# Tuning a minibinder against a putative restriction endonuclease domain

The starting design is a 70-residue minibinder that rests two helices and an early loop against a bacterial putative restriction endonuclease domain-containing protein.

Target sequence: MDKFKEAVEPYACKPLKPLPEGRISFEGFLAWCDEDTWAEWVDGEVVLLTPAALKHQRIARFLLFLLGAYAGKFECGEVLPAPFLVRLPQTLRRGREPDILYVGNEKLPLLKETYLDGAPDLIVEITSPESLTRDREEKYVEYEAAGVREYWLIDPDRQQAEFYRLGSNGRYHLHTADDQGDYHAAVLPGFRLQVNWLWREPLPPGIACLAEMGLI

Starting binder: RADFYYPNPAGMDEEELRKFLEAYADGDAEDYFARLERWREGYEGNPLLLDRWLEIYDRARRVYDEYRRR

Structure prediction before any mutation:
């Protein structure tokens, strides 16, 4: 089943080194990777990633700034952008590269030099047309099974944000913005995101947003 | 085919799921289940993911079958 290899090949990627022949371990995948590698590991196979488009980059930067400022202010954990691998619990056989991750202080020992060895507390994925239906649905199940406490799925093309929280039953439940348009993050108490900020062109200045959030 | 935005059907309650399958099923419900079967292939050999997939598939199939009987 080689469907994942068909998703390879934006012109801006550098396929300058051959993909590994056959299935490899996660450790083998790490050894194959270098600083310029944009890839995921799926059940022993390498899946190359497409570079993000400008709109995607701008939203990712905006969210990274707000989340990073929160984590810095409260000294509650770390926020990291892609590229940075997450090895989901080993029985899932998945090494993913979410657009943004957050781990709280209790999970800092899981941060290794080039990957996170376990489930983050928050994953943010910003969709593109190429990854939309199949990978997004599969990642929902994978992150749920991995125990990722909160999963944000941001769709700039449809201007939709889905916020999933892991319940005590091990299942995600959809949460939406309140009557004021604010989403209140469960894993970052007091972090409130005005969802309509994500759809503005240009995005609002991050400093002004921090002020509105009461973070400065 | 459903080009409209919808949340992940695995996260819908049964009433939402019923409405999703009804809208999708105006000619294409078996296409949704076929998509789920292709998804299963990516989970081959992974018991945790397969168990969750089966739960999703069986629930959707049951809700759809109950809807069709009405």

On the binder's second helix, Arg35, Trp39 and Tyr43 meet a target helix bearing Glu137, Glu138 and Val141. On its third, Leu48 and Leu49 cover target Leu92, while Arg52 and Glu55 form salt bridges with target Glu144 and Arg171. In the early loop, Tyr5 lies against target Arg158, Gln160 and Glu162, and Asn8 against target Tyr140.

All structures and effects here are model predictions, untested by experiment. Each variant is built on and compared with the reference, the best design so far.

## 1. Tyr43Lys

Does Tyr43Lys weaken binding?

Prediction: Yes, it does. Binder Tyr43 hydrogen-bonds to the backbone of target Glu138 and packs against target Val141, whereas lysine finds no lasting partner. The binder shifts, and its Tyr5 loses target Gln160 and Glu162. Even on this acidic helix, a flexible positive charge seems a poor substitute for a ring with a hydroxyl.

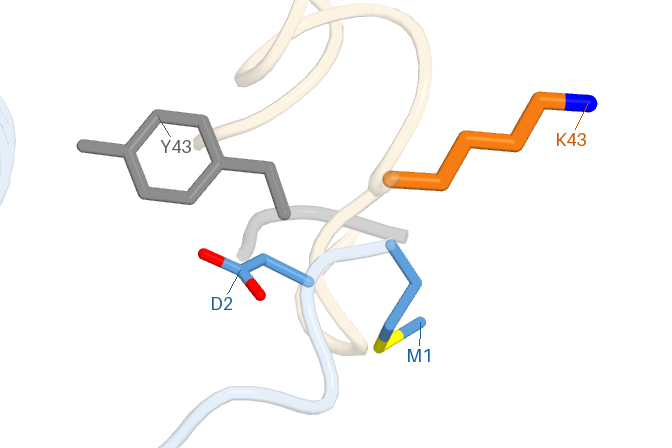
Tyr43Lys near target Met1 and Asp2, with the old binder laid onto the new pose, the old side chain gray, the new one orange and target residues blue. Each close-up shows one of several predicted models, with close polar atoms joined by dashes; the text follows the consensus of the predictions, so the two can differ.

## 2. Arg38Trp + Trp39His + Glu41Met

Could Arg38Trp + Trp39His + Glu41Met boost affinity for the target?

Prediction: No, it likely reduces binding. Of these second-helix positions, only 39 keeps contact with the target. Histidine gains a hydrogen bond to target Glu137 but gives up tryptophan's packing on target Val141, and binder Arg35 loses its salt bridge to that glutamate. The trade may be unfavorable, though no single mutation can be blamed.

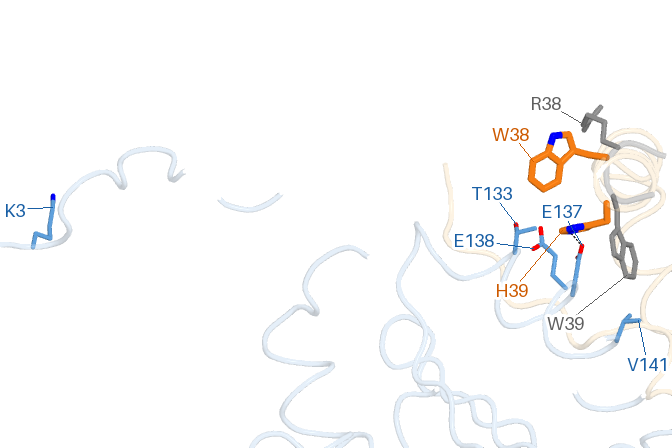
Trp39His and Arg38Trp with target Thr133, Glu137, Glu138 and Val141.

## 3. Leu48Pro

Does Leu48Pro leave binding intact?

Prediction: Yes, and it improves it. Leucine packs against target Leu92, which proline only grazes. Elsewhere, binder Asn8 reaches target Glu137 and binder Tyr43 slips off target Val141. These contacts do not explain the gain; proline may instead steady the beginning of the third helix. This variant becomes the reference.

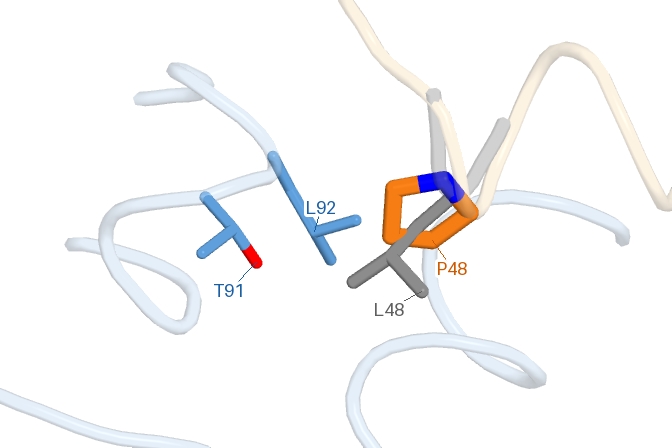
Leu48Pro beside target Thr91 and Leu92.

## 4. Gly11Ser

Is Gly11Ser better, worse or the same as the reference for binding?

Prediction: Better. Glycine in the binder's early loop hardly reaches target Tyr140. Serine packs against target Tyr140 and Tyr164, and its backbone hydrogen-bonds to Tyr140. A small side chain plausibly fills the space by these rings while making the loop less floppy. Ser11 joins Pro48 in the reference.

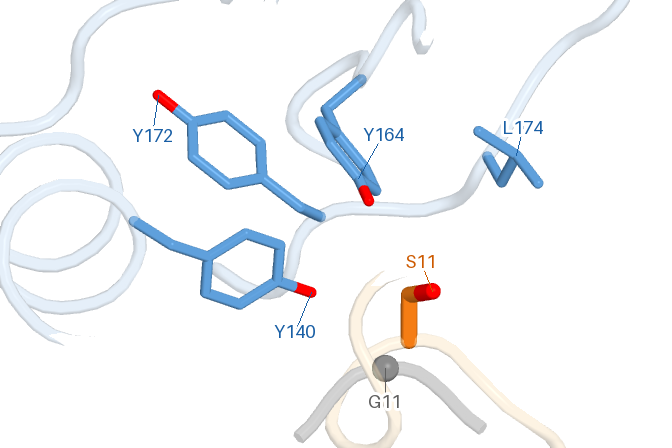
Gly11Ser among target Tyr140, Tyr164, Tyr172 and Leu174.

## 5. Pro7Met

Does Pro7Met weaken binding?

Prediction: No, binding looks unaffected. Both proline and methionine at this loop position lie against target Leu174, suggesting that either nonpolar side chain serves. Binder Tyr6 gains packing on target Gln160, while binder Ser11 loses its backbone hydrogen bond. The reference stays.

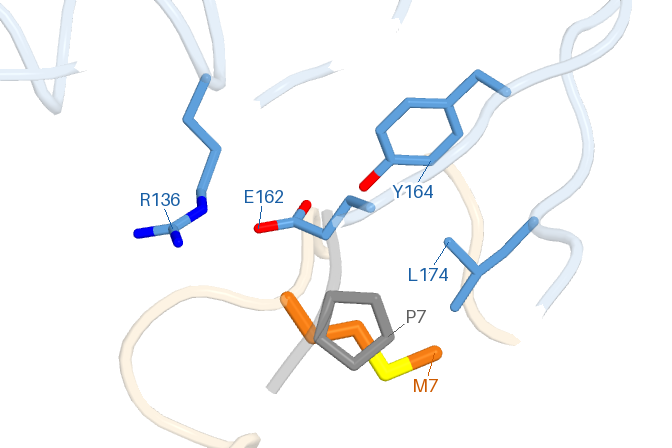
Pro7Met with target Arg136, Glu162, Tyr164 and Leu174.

## 6. Tyr6Thr

Could Tyr6Thr raise affinity for the target?

Prediction: No, binding likely stays level. Binder Tyr6 only brushes target Glu162, and threonine makes similarly faint contact with target Arg136 and Glu162. The ring apparently contributes little, and the reference is unchanged.

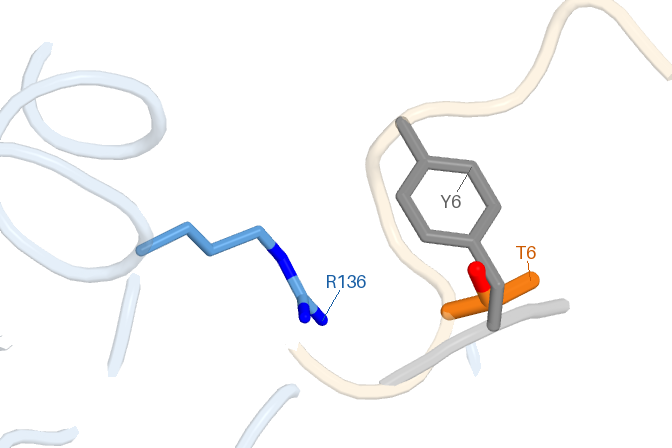
Tyr6Thr near target Arg136.

## 7. Leu49Tyr

Does Leu49Tyr leave binding intact?

Prediction: No, it impairs binding severely. Binder Leu49, on the third helix, fits against target Leu92 and Glu142. With tyrosine, the binder has no reliable placement, so new contacts cannot be read. The longer, rigid side chain is probably too bulky here.

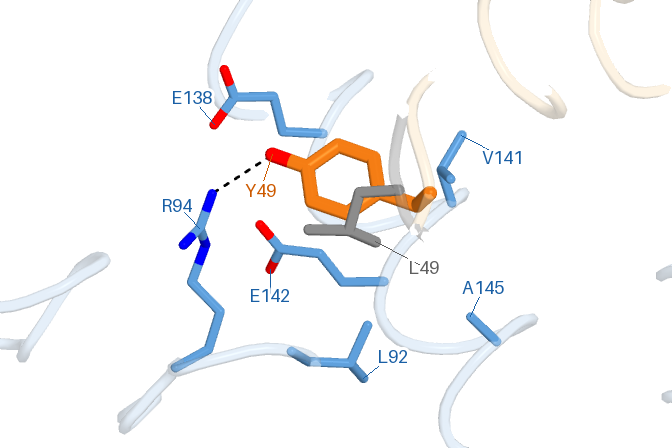
Leu49Tyr with target Leu92, Arg94, Val141, Glu142 and Ala145.

## 8. Leu36Ile + Pro48Lys + Leu49Ser

How does Leu36Ile + Pro48Lys + Leu49Ser compare with the reference for binding?

Prediction: Much worse. In the reference, Leu36 scarcely meets target Glu137, but Pro48 and Leu49 both cover target Leu92. The variant has no dependable pose. Replacing that nonpolar cover with charged and polar side chains is a likely cause, although the individual effects are not separated.

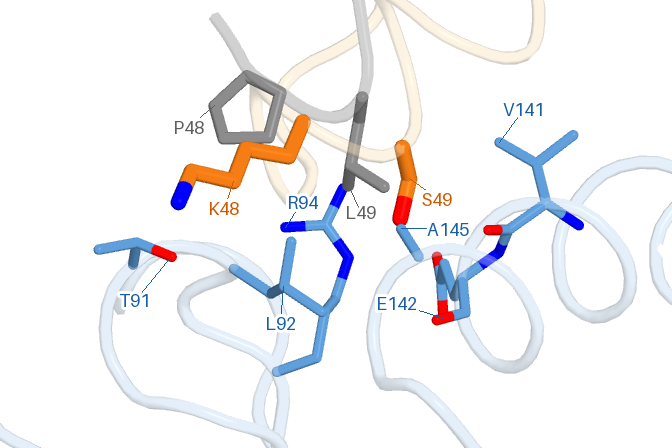
Leu49Ser and Pro48Lys, laid onto the earlier design's pose, by target Thr91, Leu92, Val141 and Glu142.

## 9. Ser11Ile + Tyr43Asn + Glu44Asp

Does Ser11Ile + Tyr43Asn + Glu44Asp weaken binding?

Prediction: Yes, greatly. Binder Ile11 packs on target Tyr140, Tyr164 and Leu174 but lacks the backbone hydrogen bond seen with serine. Binder Asn43 hydrogen-bonds to target Arg94, abandoning tyrosine's hold on target Glu138 and Val141. Position 44 loses only a faint touch on target Asp43. Variant 1 makes the missing tyrosine a suspect, but isoleucine may also crowd the loop.

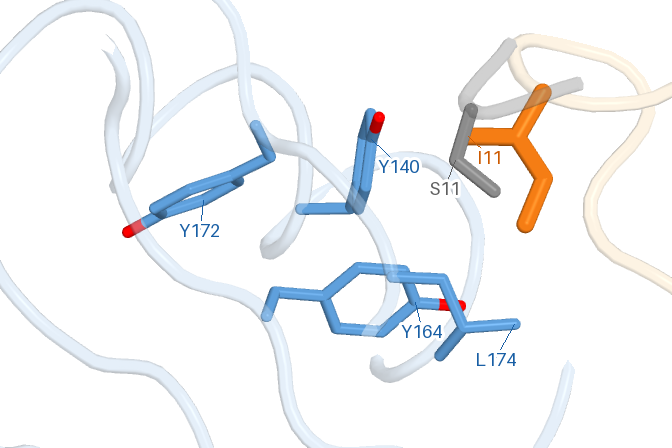
Ser11Ile among target Tyr140, Tyr164, Tyr172 and Leu174.

## 10. Pro7Met + Trp39Leu + Asn46Ser

Could Pro7Met + Trp39Leu + Asn46Ser boost affinity?

Prediction: Yes, it likely boosts binding. Binder Met7 keeps proline's contact with target Leu174. Leu39 packs on target Glu137 and Glu138, where tryptophan lay on Arg134 and Glu137. In the loop between the helices, Ser46 still packs on target Leu92, but hydrogen-bonds to the backbone of target Thr91 instead of Leu92.

Pro7Met alone made little difference, so the gain presumably comes from the other mutations or the combination. Smaller side chains may let the binder settle more comfortably. All three enter the reference.

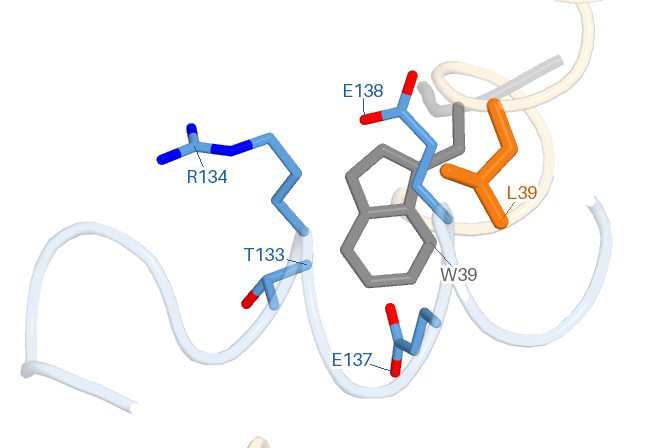
Trp39Leu with target Thr133, Arg134, Glu137 and Glu138.

## 11. Tyr43Trp

Does Tyr43Trp preserve binding?

Prediction: No, it impairs binding badly. Binder Tyr43 packs against target Glu138 and Val141 and hydrogen-bonds to the Glu138 backbone; with tryptophan, no convincing complex emerges. Being aromatic is apparently not enough. Together with the lysine result, this suggests that tyrosine's particular shape and hydroxyl matter.

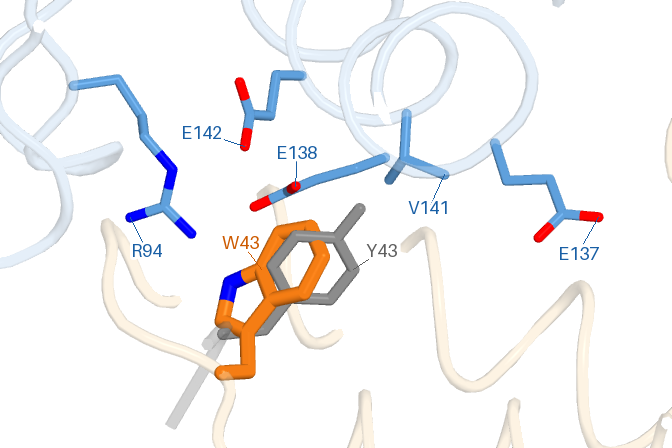
Tyr43Trp, laid onto the earlier design's pose, by target Arg94, Glu138, Val141 and Glu142.

## 12. Tyr6His + Arg35Lys + Leu39Tyr

Is Tyr6His + Arg35Lys + Leu39Tyr better, worse or the same for binding?

Prediction: Far worse. In the reference, Tyr6 is marginal, Arg35 forms a salt bridge with target Glu137, and Leu39 packs on target Glu137 and Glu138. The variant's placement is uncertain. Since position 6 tolerated threonine, suspicion falls on the helix mutations: lysine has less reach than arginine, and tyrosine may fit poorly in leucine's place. Neither is tested alone.

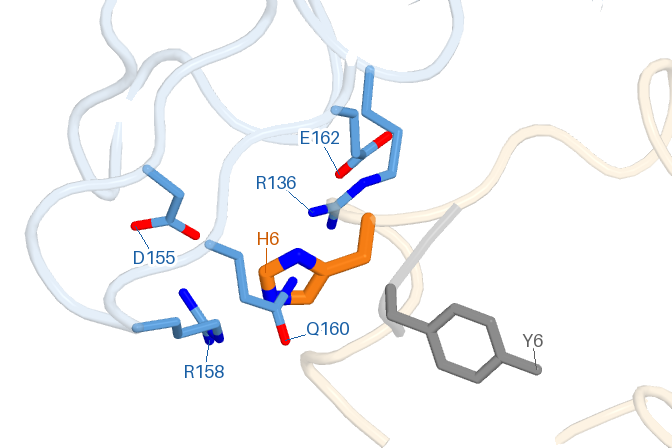
Tyr6His, laid onto the earlier design's pose, near target Arg158, Gln160 and Glu162.

## 13. Tyr5Asp + Ala10Asn + Tyr67Glu

Does Tyr5Asp + Ala10Asn + Tyr67Glu weaken binding?

Prediction: Yes, sharply. In the reference's early loop, the Tyr5 backbone hydrogen-bonds to target Gln160 and Ala10 rests on target Tyr140. Tyr67, on the third helix, makes no sustained target contact. The variant cannot be placed with confidence. Aspartate might be repelled by target Glu162, or the mutations might disturb the binder's own shape.

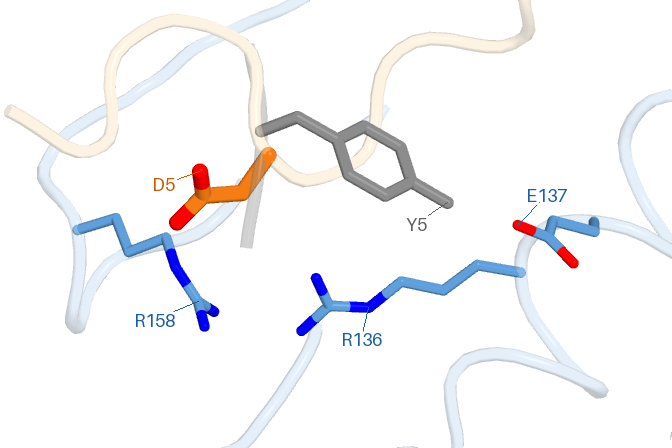
Tyr5Asp with target Arg136, Glu137 and Arg158.

## 14. Phe4Leu + Arg35Glu + Tyr43Lys

Could Phe4Leu + Arg35Glu + Tyr43Lys increase affinity?

Prediction: No, it likely reduces binding a great deal. Binder Phe4 only skims target Arg158, but Arg35 and Tyr43 both grip the target's acidic helix. No trustworthy pose remains. Tyr43Lys was already unfavorable in the starting design, and Arg35Glu probably adds to the damage by turning attraction to target Glu137 into repulsion.

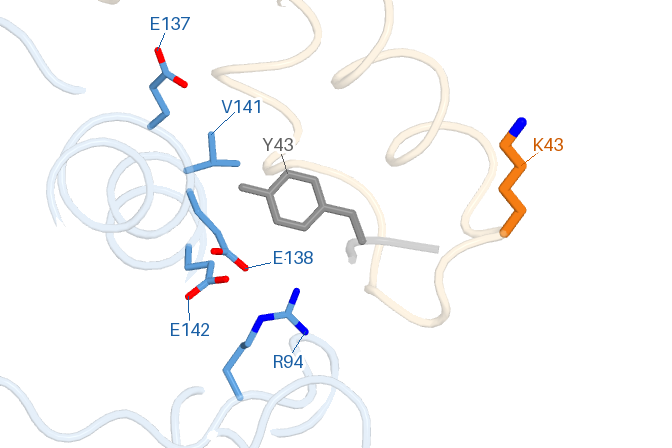
Tyr43Lys, laid onto the earlier design's pose, by target Glu137, Glu138, Val141 and Glu142.

## 15. Ala10Asn

Does Ala10Asn leave binding intact?

Prediction: No, it impairs binding. Asparagine packs on target Tyr140 as alanine does, but binder Tyr5 loses its backbone hydrogen bond to target Gln160. The larger, polar side chain may nudge the loop out of place. The loss is smaller than in variant 13, so the other mutations there probably contributed.

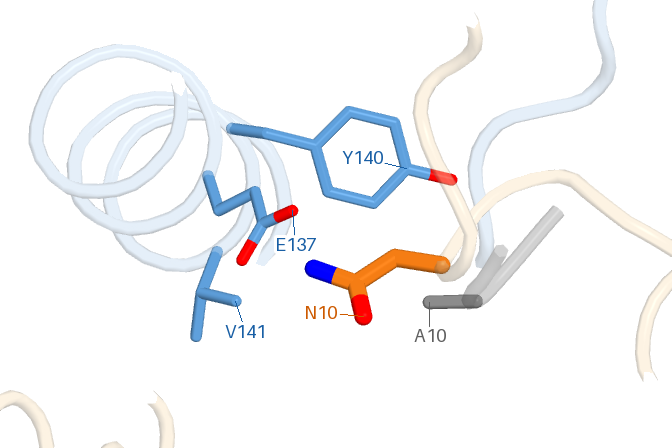
Ala10Asn beside target Glu137, Tyr140 and Val141.

## 16. Ser11Gln

For binding, is Ser11Gln better, worse or the same as the reference?

Prediction: Much worse. Serine hydrogen-bonds to target Tyr140 and packs on target Tyr164; glutamine swaps those roles. Meanwhile, binder Tyr5 and Asn8 lose their backbone hydrogen bonds to target Gln160 and Tyr164. The longer side chain seems to secure its own contacts at the expense of the surrounding loop.

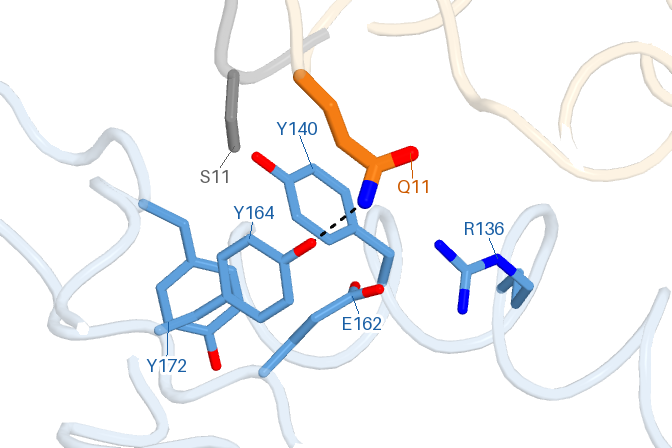
Ser11Gln with target Tyr140, Glu162, Tyr164 and Tyr172.

## What this target wants from a binder

The best design is variant 10, carrying Pro7Met + Gly11Ser + Trp39Leu + Asn46Ser + Leu48Pro. It has a confidently modelled interface and is predicted to bind far better than the starting design.

Final binder: RADFYYMNPASMDEEELRKFLEAYADGDAEDYFARLERLREGYEGSPPLLDRWLEIYDRARRVYDEYRRR

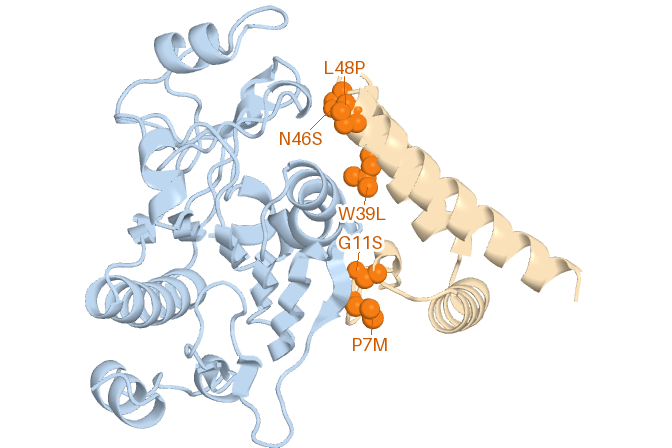
The final complex, with the target pale blue, the binder pale orange and side chains that differ from the start as orange spheres.

Along the target's acidic helix, the predictions favor binder Tyr43 against Glu138 and Val141, with Arg35 pairing with Glu137. Leucine at 39 belongs to the best combination, though its own contribution is unresolved. Around target Thr91 and Leu92, they favor Pro48 and the nonpolar, moderately sized Leu49, accompanied by Ser46. Binder Arg52 and Glu55 retain their salt bridges to target Glu144 and Arg171 but are never varied.

In the early loop, the predictions favor small side chains, Ala10 and Ser11, beside target Tyr140, with the backbone hydrogen bonds of binder Tyr5 and Asn8 preserved. Position 7 accepts proline or methionine against target Leu174, and position 6 tolerates threonine.

They argue against replacing Tyr43, putting a bulky ring at 49 or enlarging residues 10 and 11. Less certainly, they also disfavor polar replacements over target Leu92 and a negative charge facing target Glu137.